Reshaping a minibinder for an archaeal nucleotidyltransferase domain protein

The target is a nucleotidyltransferase domain-containing protein from Thermoprotei.

Target sequence: MSINYYEVELEKVKEAVREVLEKYDYILIAVIFGSVLRRRIVRDVDIGIITSRPLAFRELTEIASQLEEKLSVEIDIVPLEEAPPLLRYKALSEGLIVINRDPKKYHYLLSEAFMELNDFEISLKMASKKPGVQ

Starting binder sequence: SEEEEEEFEESVEELLEILKEDPEEFKKKFHELIVKYIEDIDHEAIFKASEILISAYLEYKAQ

Folding the sequences together gives this model.
């Protein structure tokens, strides 16, 4: 009862996320990441955002509430610029891009996050990622 | 332009050689390369180059 699992369809999630988030001019980049990319049954849907200004907690919870109402699934909004480099890297490199109003900032932040990863974090990434070359 | 695209691709190739000698310098040079060309090269080309460079690094570290 305190832990819920939701059945979701990625294309419907993608459409709903775009429809809700595109109304906010300050959202420059939005990606869907995490388990929803691999599974239809999830505990939540993770959405990474990059914004033109920092958002207050209330702004983040309002966005999440609108998506939760539309999708009937728990939504976790992650401000990627404030996230640790490994999380930011995973979201940007593996995430499904739904909004990209600033491709330059996307590439800047992806390469910066990659530069900041240490050898231990890179080893963990190798273990969890399906590499394109292997 | 075609000239800028060729220059960018040559820089990607040069960076792959740096990986063999100095992996930490590779990471710094990768970011610098993106910054240098971010205004002039099509975003899809930068995305594809980034995938190539990151994959090469991960493969190198896996050995």
């Amino acid at each position: 009862m305190s832990i819920n699992y939701y059945e979701v369809e990625l294309e419907k999630v993608k459409e709903a996320v775009r429809e809700v988030l595109e109304k906010y001019d300050y959202i420059l980049i939005a990606v869907i990441f995490g388990s929803v990319l691999r599974r239809r049954i999830v505990r939540d849907v993770d959405i990474g955002i990059i914004t033109s200004r920092p958002l207050a907690f209330r702004e983040l919870t309002e966005i999440a509430s609108q998506l939760e109402e539309k999708l009937s699934v728990e939504i976790d909004i992650v401000p990627l610029e404030e996230a640790p480099p490994l999380l930011r890297y995973k979201a940007l490199s593996e995430g499904l891009i739904v909004i990209n109003r600033d491709p330059k900032k996307y590439h800047y932040l992806l390469s910066e996050a990659f530069m900041e990863l240490n050898d231990f974090e890179i080893s963990l990434k190798m273990a969890s990622k399906k590499p394109g070359v292997q | 332009s075609e000239e800028e695209e060729e220059e960018f691709e040559e820089s990607v190739e040069e960076l792959l050689e740096i990986l063999k000698e100095d992996p930490e310098e590779f990471k710094k040079k990768f970011h610098e390369l993106i910054v240098k060309y971010i205004e002039d090269i099509d975003h899809e080309a930068i995305f594809k180059a980034s995938e190539i460079l990151i994959s090469a690094y991960l493969e190198y570290k896996a050995q």

All structures and binding outcomes described here are computed predictions, not measurements.

The first design, H31S+E59V, is inferior by the score to the starting binder, which remains the reference. The binder's His31, in its second helix, lies against the target's Tyr108, Ser111, Glu112 and Met115 and hydrogen-bonds to Ser111. After the swaps, the binder cannot be placed reliably on the target. Its Glu59 had no consistent contact to lose, so the likelier cause is that serine is too small to replace the histidine ring.

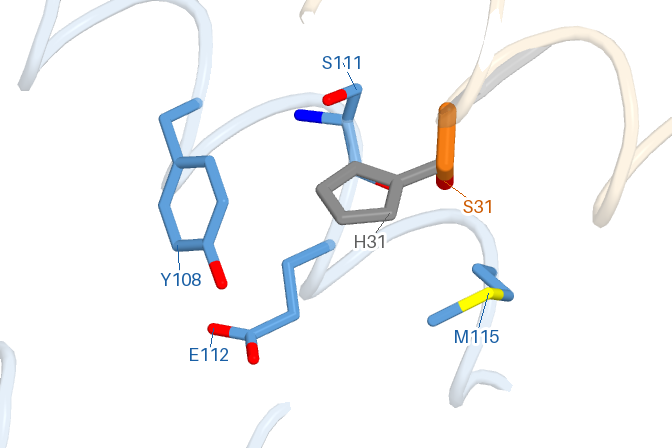
H31S, laid onto the earlier pose near target Tyr108, Ser111, Glu112 and Met115, with the old side chain gray, the new one orange and target residues blue. Dashes in these pictures mark polar contacts in a single prediction; only those that persist from model to model count as bonds in the text.

K27G is predicted to boost binding greatly and becomes the reference. The binder's Lys27, also in the second helix, rested on target Phe114 and hydrogen-bonded to the backbone of Leu117. Gly27 instead makes a backbone hydrogen bond to Asn118, and the binder shifts. Its Glu24 leaves the like-charged target Asp119 to lie against Ile122, while its Lys61 changes salt-bridge partner from Asp119 to Glu121. The gain may come from this resettling as a whole, more than from any fault in lysine.

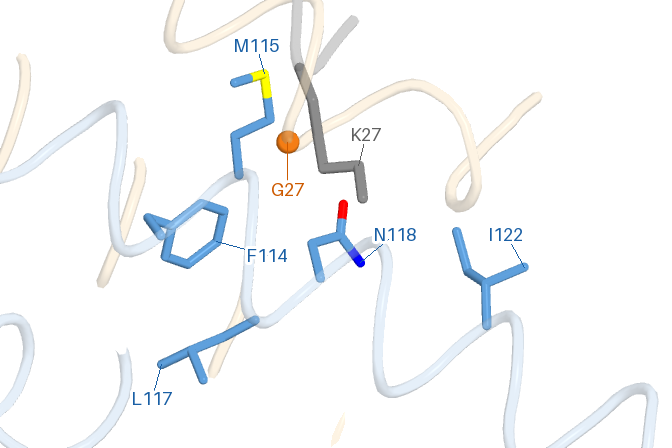
K27G with target Phe114, Met115, Leu117, Asn118 and Ile122.

With L58F, the modelled interaction gets stronger, and the swap is kept. In the shifted pose, Leu58 of the binder's third helix has no lasting hold on the target. Phenylalanine reaches target Phe114, suggesting that the larger ring supplies nonpolar contact that leucine could not.

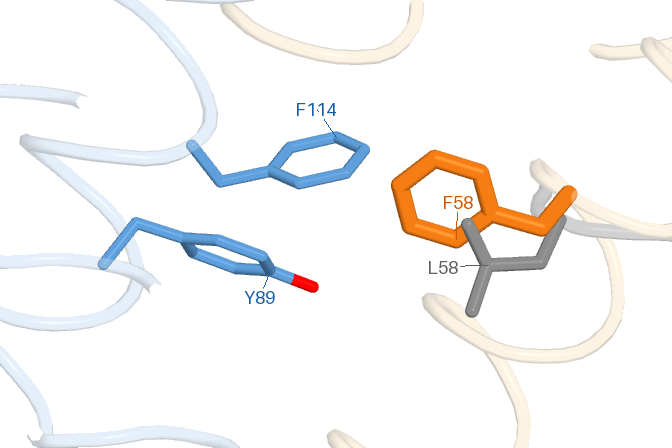
L58F with target Tyr89 and Phe114.

I46L+K61M ranks higher again and becomes the reference. Both sites are in the binder's third helix. Leu46 leans on target His107 as isoleucine did. Met61 gives up the salt bridge to target Glu121 but lies along Glu121 and Lys125, whose carbon stems can accommodate a flexible nonpolar neighbour. The binder's Tyr60 also meets Lys125, although some contacts go, including that of Phe58 with Phe114. Neither swap can be credited separately.

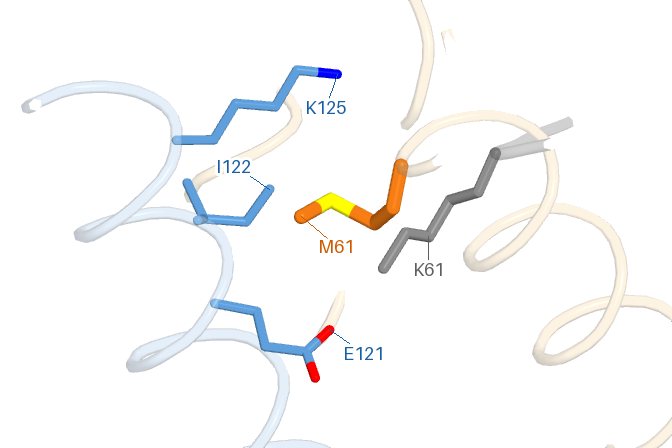
K61M with target Glu121, Ile122 and Lys125.

The design I34T+E39Q+F47I+Y60V is predicted to bind far more weakly and is discarded. The binder's Thr34 still touches target His107 and Ser111, but offers less nonpolar surface than isoleucine. In the binder's loop, Gln39 replaces a salt bridge to target Lys104 with a neutral hydrogen bond. Ile47 keeps His107 but loses Tyr106, and Val60 no longer reaches Lys125. Several modest losses may be adding up.

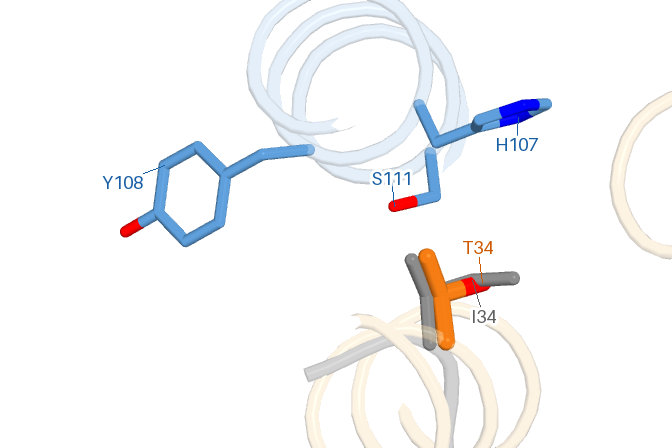
I34T with target His107, Tyr108 and Ser111.

F30H+I38L+H43I+I54L also ranks far below the reference. The binder's His30 and Leu54 retain their predecessors' partners, including target Phe114. Its Leu38, however, keeps Lys104 while losing Tyr108, and Ile43, near the start of the third helix, makes neither of the hydrogen bonds that His43 made to target His107. A nonpolar side chain cannot replace a polar one in such bonding, so position 43 is a plausible culprit, as is the changed branching at 38.

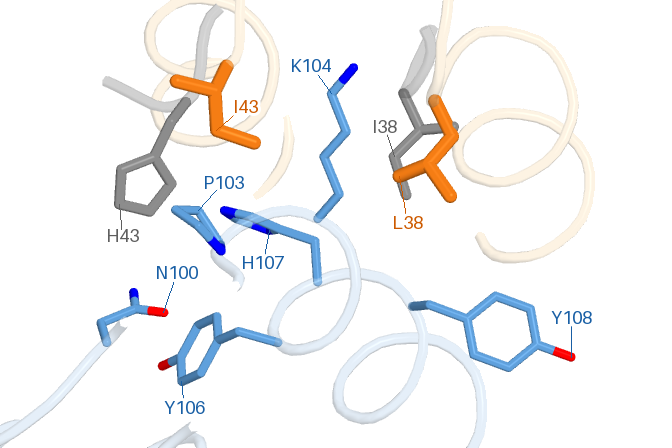
H43I and I38L with target Pro103, Lys104, Tyr106, His107 and Tyr108.

I54H leaves predicted binding essentially unchanged and is not kept. Ile54, in the binder's third helix, touches only target Phe114 in the reference. Histidine adds Leu110 and Tyr89 and hydrogen-bonds to the tyrosine. More contacts bring no net gain here, perhaps because a polar ring pays a price for leaving water.

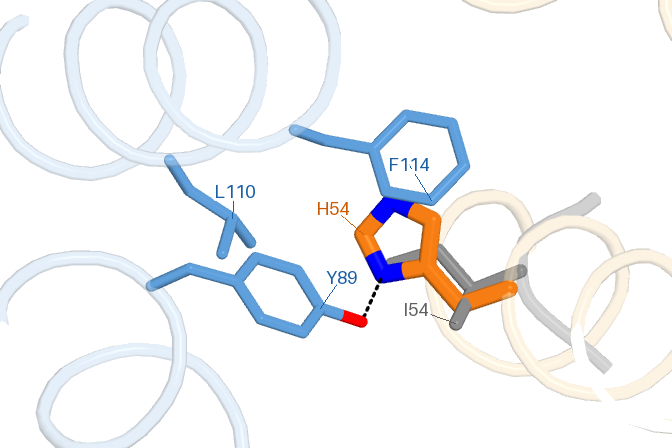
I54H with target Tyr89, Leu110 and Phe114.

H43D, too, ranks about level, so the reference stands. The binder's Asp43 preserves contact with target Pro103 and a hydrogen bond to His107, though it loses the backbone bond and the packing against that histidine. A short polar side chain appears sufficient at this site.

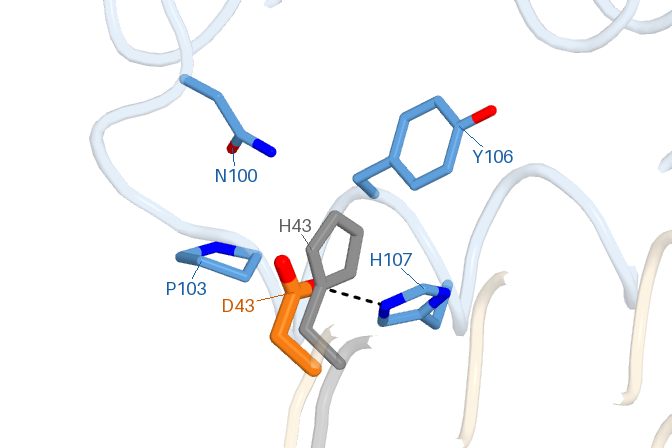
H43D with target Asn100, Pro103, Tyr106 and His107.

G27K+K48Q makes no real difference to the score and is set aside. The binder's Lys27 recovers its contacts with target Phe114 and the Leu117 backbone in place of glycine's bond to Asn118, and Glu24 returns to the vicinity of Asp119. Binder position 48 has no regular partner with either residue. Glycine's earlier advantage therefore seems to depend on the surrounding sequence.

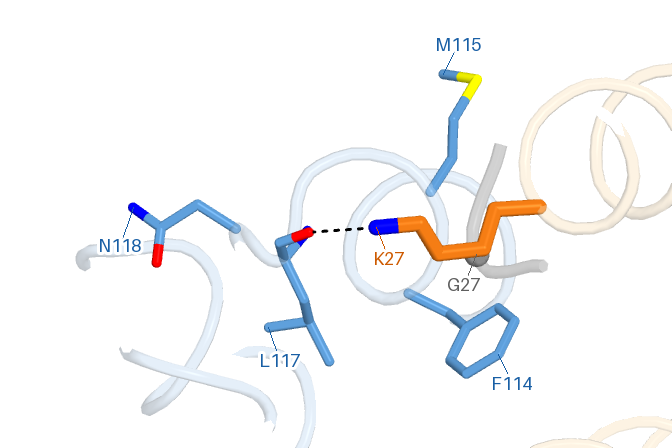
G27K with target Phe114, Met115, Leu117 and Asn118.

F30N+E39D+H43D+F47S is superior by the score, and all four swaps pass into the reference. The binder's Asn30 keeps target Phe114 but loses Ser111, and Asp39 preserves the salt bridge to Lys104. Asp43 hydrogen-bonds to His107 through both side chain and backbone, while Ser47 only grazes that residue. Elsewhere, the binder's Pro23 and Tyr57 gain hydrogen bonds to target Asn118. Removing two bulky rings may let the helices seat differently, but the contacts single out no one swap.

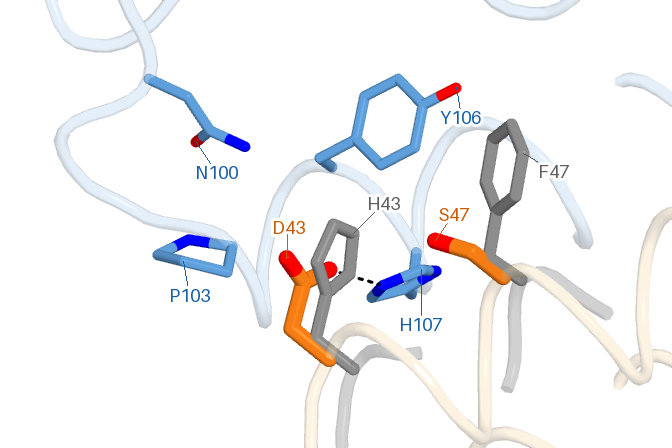
H43D and F47S with target Asn100, Pro103, Tyr106 and His107.

With E24W+F26M+K28R+I38L, all in the binder's second helix, the modelled interaction gets much weaker, and the design is dropped. Trp24 and Arg28 keep the existing contacts with target Ile122 and Met115, respectively, without finding new partners. Met26 scarcely reaches Phe114, against which phenylalanine had rested, and Leu38 again loses Tyr108. The binder's backbone hydrogen bonds from Gly27 and Asp43 also vanish. Poorer contact with the two target aromatics is a reasonable explanation.

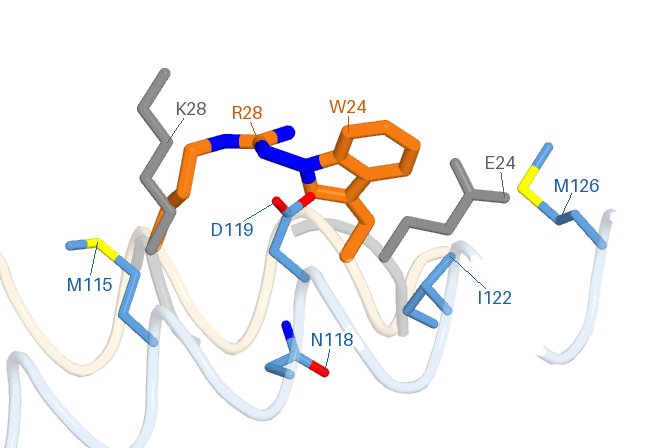
E24W and K28R with target Met115, Asn118, Asp119, Ile122 and Met126.

H31V is predicted to diminish binding sharply and is rejected. In the reference, the binder's His31 touches four target residues and hydrogen-bonds to both Ser111 and the backbone of Glu112. Valine is shorter and has no polar side-chain atoms, and no dependable complex is obtained with it. This single swap isolates position 31 and supports the inference that histidine anchors the interface through both shape and hydrogen bonding.

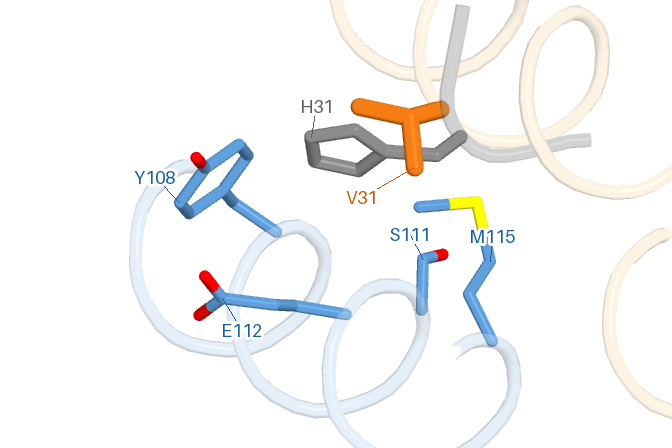
H31V with target Tyr108, Ser111, Glu112 and Met115.

G27K+I54H is predicted to bind more tightly and becomes the reference. The binder's Lys27 lies across target Phe114 and Met115 and bonds to the Leu117 backbone. His54 adds a hydrogen bond to Tyr89 and contact with Leu110, and Phe58 now reaches Lys125. The gain comes despite lost bonds to Asn118 and the return of binder Glu24 beside Asp119. Each swap appeared earlier in a design that ranked level, so they may cooperate, or the four intervening changes may have made a better setting for them.

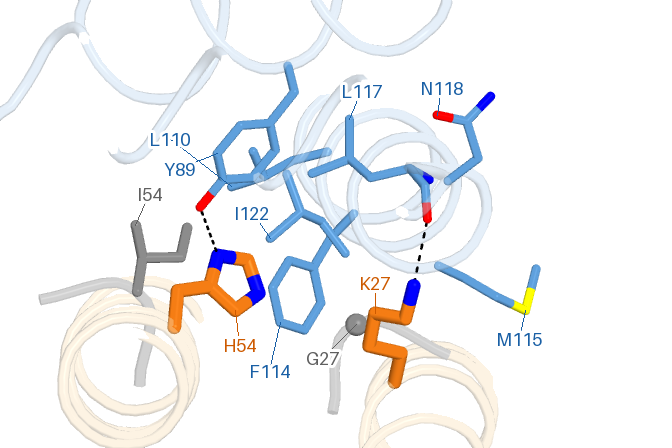
G27K and I54H with target Tyr89, Leu110, Phe114, Met115, Leu117, Asn118 and Ile122.

S50A+H54I is markedly inferior by the score and is not retained. The binder's Ser50, in the third helix, only brushed target Leu110, whereas His54 was bonded to Tyr89 and nestled against Leu110 and Phe114. The variant has no trustworthy placement on the target. Isoleucine served at 54 in earlier references, so either the present binder has come to rely on histidine or Ser50 matters more than its slight contact suggests.

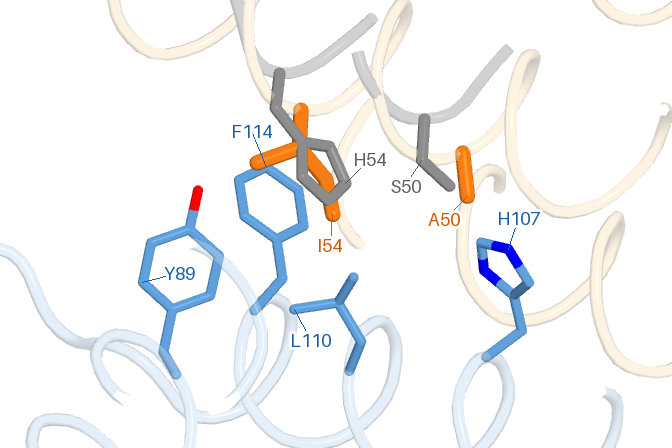
H54I and S50A with target Tyr89, His107, Leu110 and Phe114.

N30D+F58H ranks much lower, leaving the reference in place. The binder's Asp30 still touches target Phe114 but puts a negative charge beside a nonpolar ring. Phe58 spanned Tyr89, Phe114 and Lys125, while the smaller, more polar His58 makes only a glancing contact with Tyr89. The binder moves, losing the contact of its Lys28 with Met115 and a hydrogen bond from Asp43 to His107. Both swaps may make it less favorable to cover the surface around Phe114.

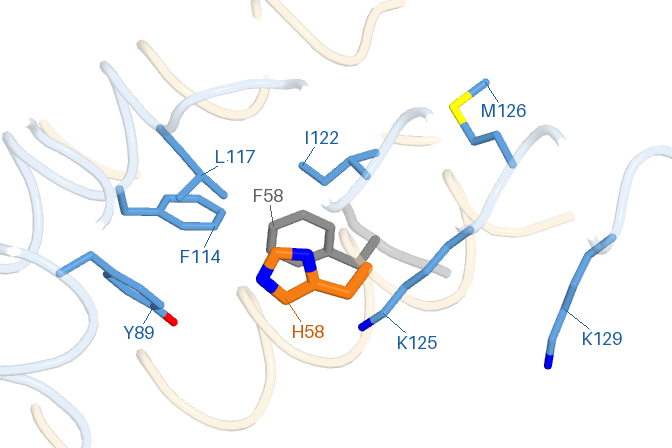
F58H with target Tyr89, Phe114, Leu117, Ile122, Lys125, Met126 and Lys129.

For N30H+H54M, the modelled interaction is weaker, and neither swap is adopted. The binder's His30 adds target Ser111 to its contact with Phe114. Met54 covers the same three target residues as histidine but loses the hydrogen bond to Tyr89. That bond may matter in this setting, though the larger ring at 30 could share the blame.

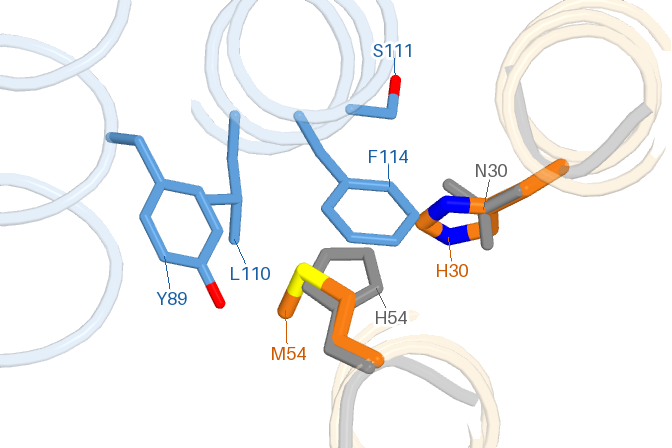
H54M and N30H with target Tyr89, Leu110, Ser111 and Phe114.

E24A+H54R is predicted to bind more weakly than the reference and is also set aside. The binder's Ala24 removes the like-charge pairing with target Asp119 and makes no stable contact of its own. Arg54 preserves all of histidine's partners, including the hydrogen bond to Tyr89. The contacts do not explain the decline, although a long, charged side chain may be costly to bury beside Leu110 and Phe114.

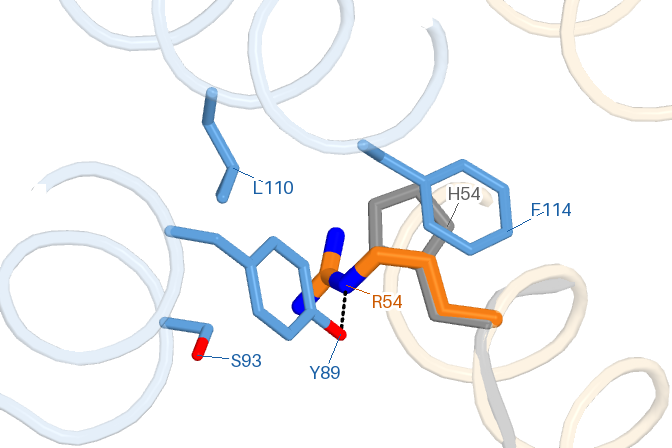
H54R with target Tyr89, Ser93, Leu110 and Phe114.

The best design overall is thus the reference established by G27K+I54H. It ranks far above the starting binder, and its interface is predicted with confidence. With position 27 back at lysine, its net changes are F30N+E39D+H43D+I46L+F47S+I54H+L58F+K61M.

Final binder sequence: SEEEEEEFEESVEELLEILKEDPEEFKKKNHELIVKYIDDIDDEALSKASEILHSAYFEYMAQ

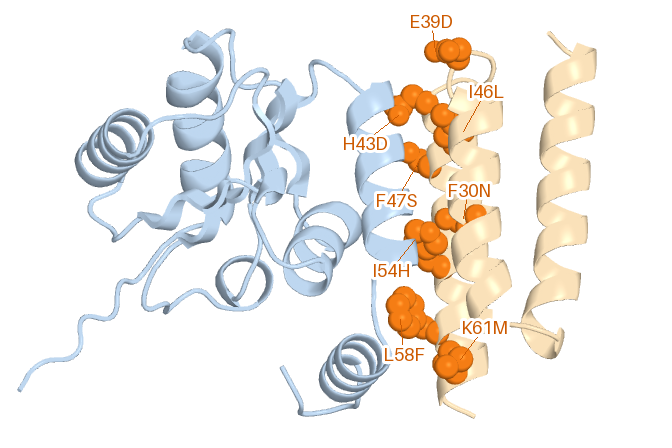
The final complex, with the target pale blue, the binder pale orange and side chains that differ from the start shown as orange spheres.

The predictions favor a binder that lays two helices along the target surface from Pro103 to Met126 and also reaches Tyr89. The clearest requirement is histidine at binder position 31, fitted among target Tyr108, Ser111, Glu112 and Met115. Around target Phe114, the favored binder residues are phenylalanine at 26 and 58, tyrosine at 57, a small neutral asparagine at 30, and histidine at 54, where it can bond to Tyr89. Lysine at 27 suits this final combination, although glycine was preferred in the starting one.

Toward target Lys104, His107 and Tyr108, the predictions favor nonpolar side chains at binder positions 34, 35, 38 and 46, an acid at 39 to pair with Lys104, and a hydrogen-bonding residue at 43. Position 47 need not be large, and methionine serves at 61 on the opposite edge of the site. The firmest thing to avoid is replacing His31 with a small side chain. Leucine at 38, a nonpolar residue at 43, an acid at 30, histidine at 58 and replacements for His54 also accompany weaker predicted binding, but only in combination with other swaps, so those cautions are less certain.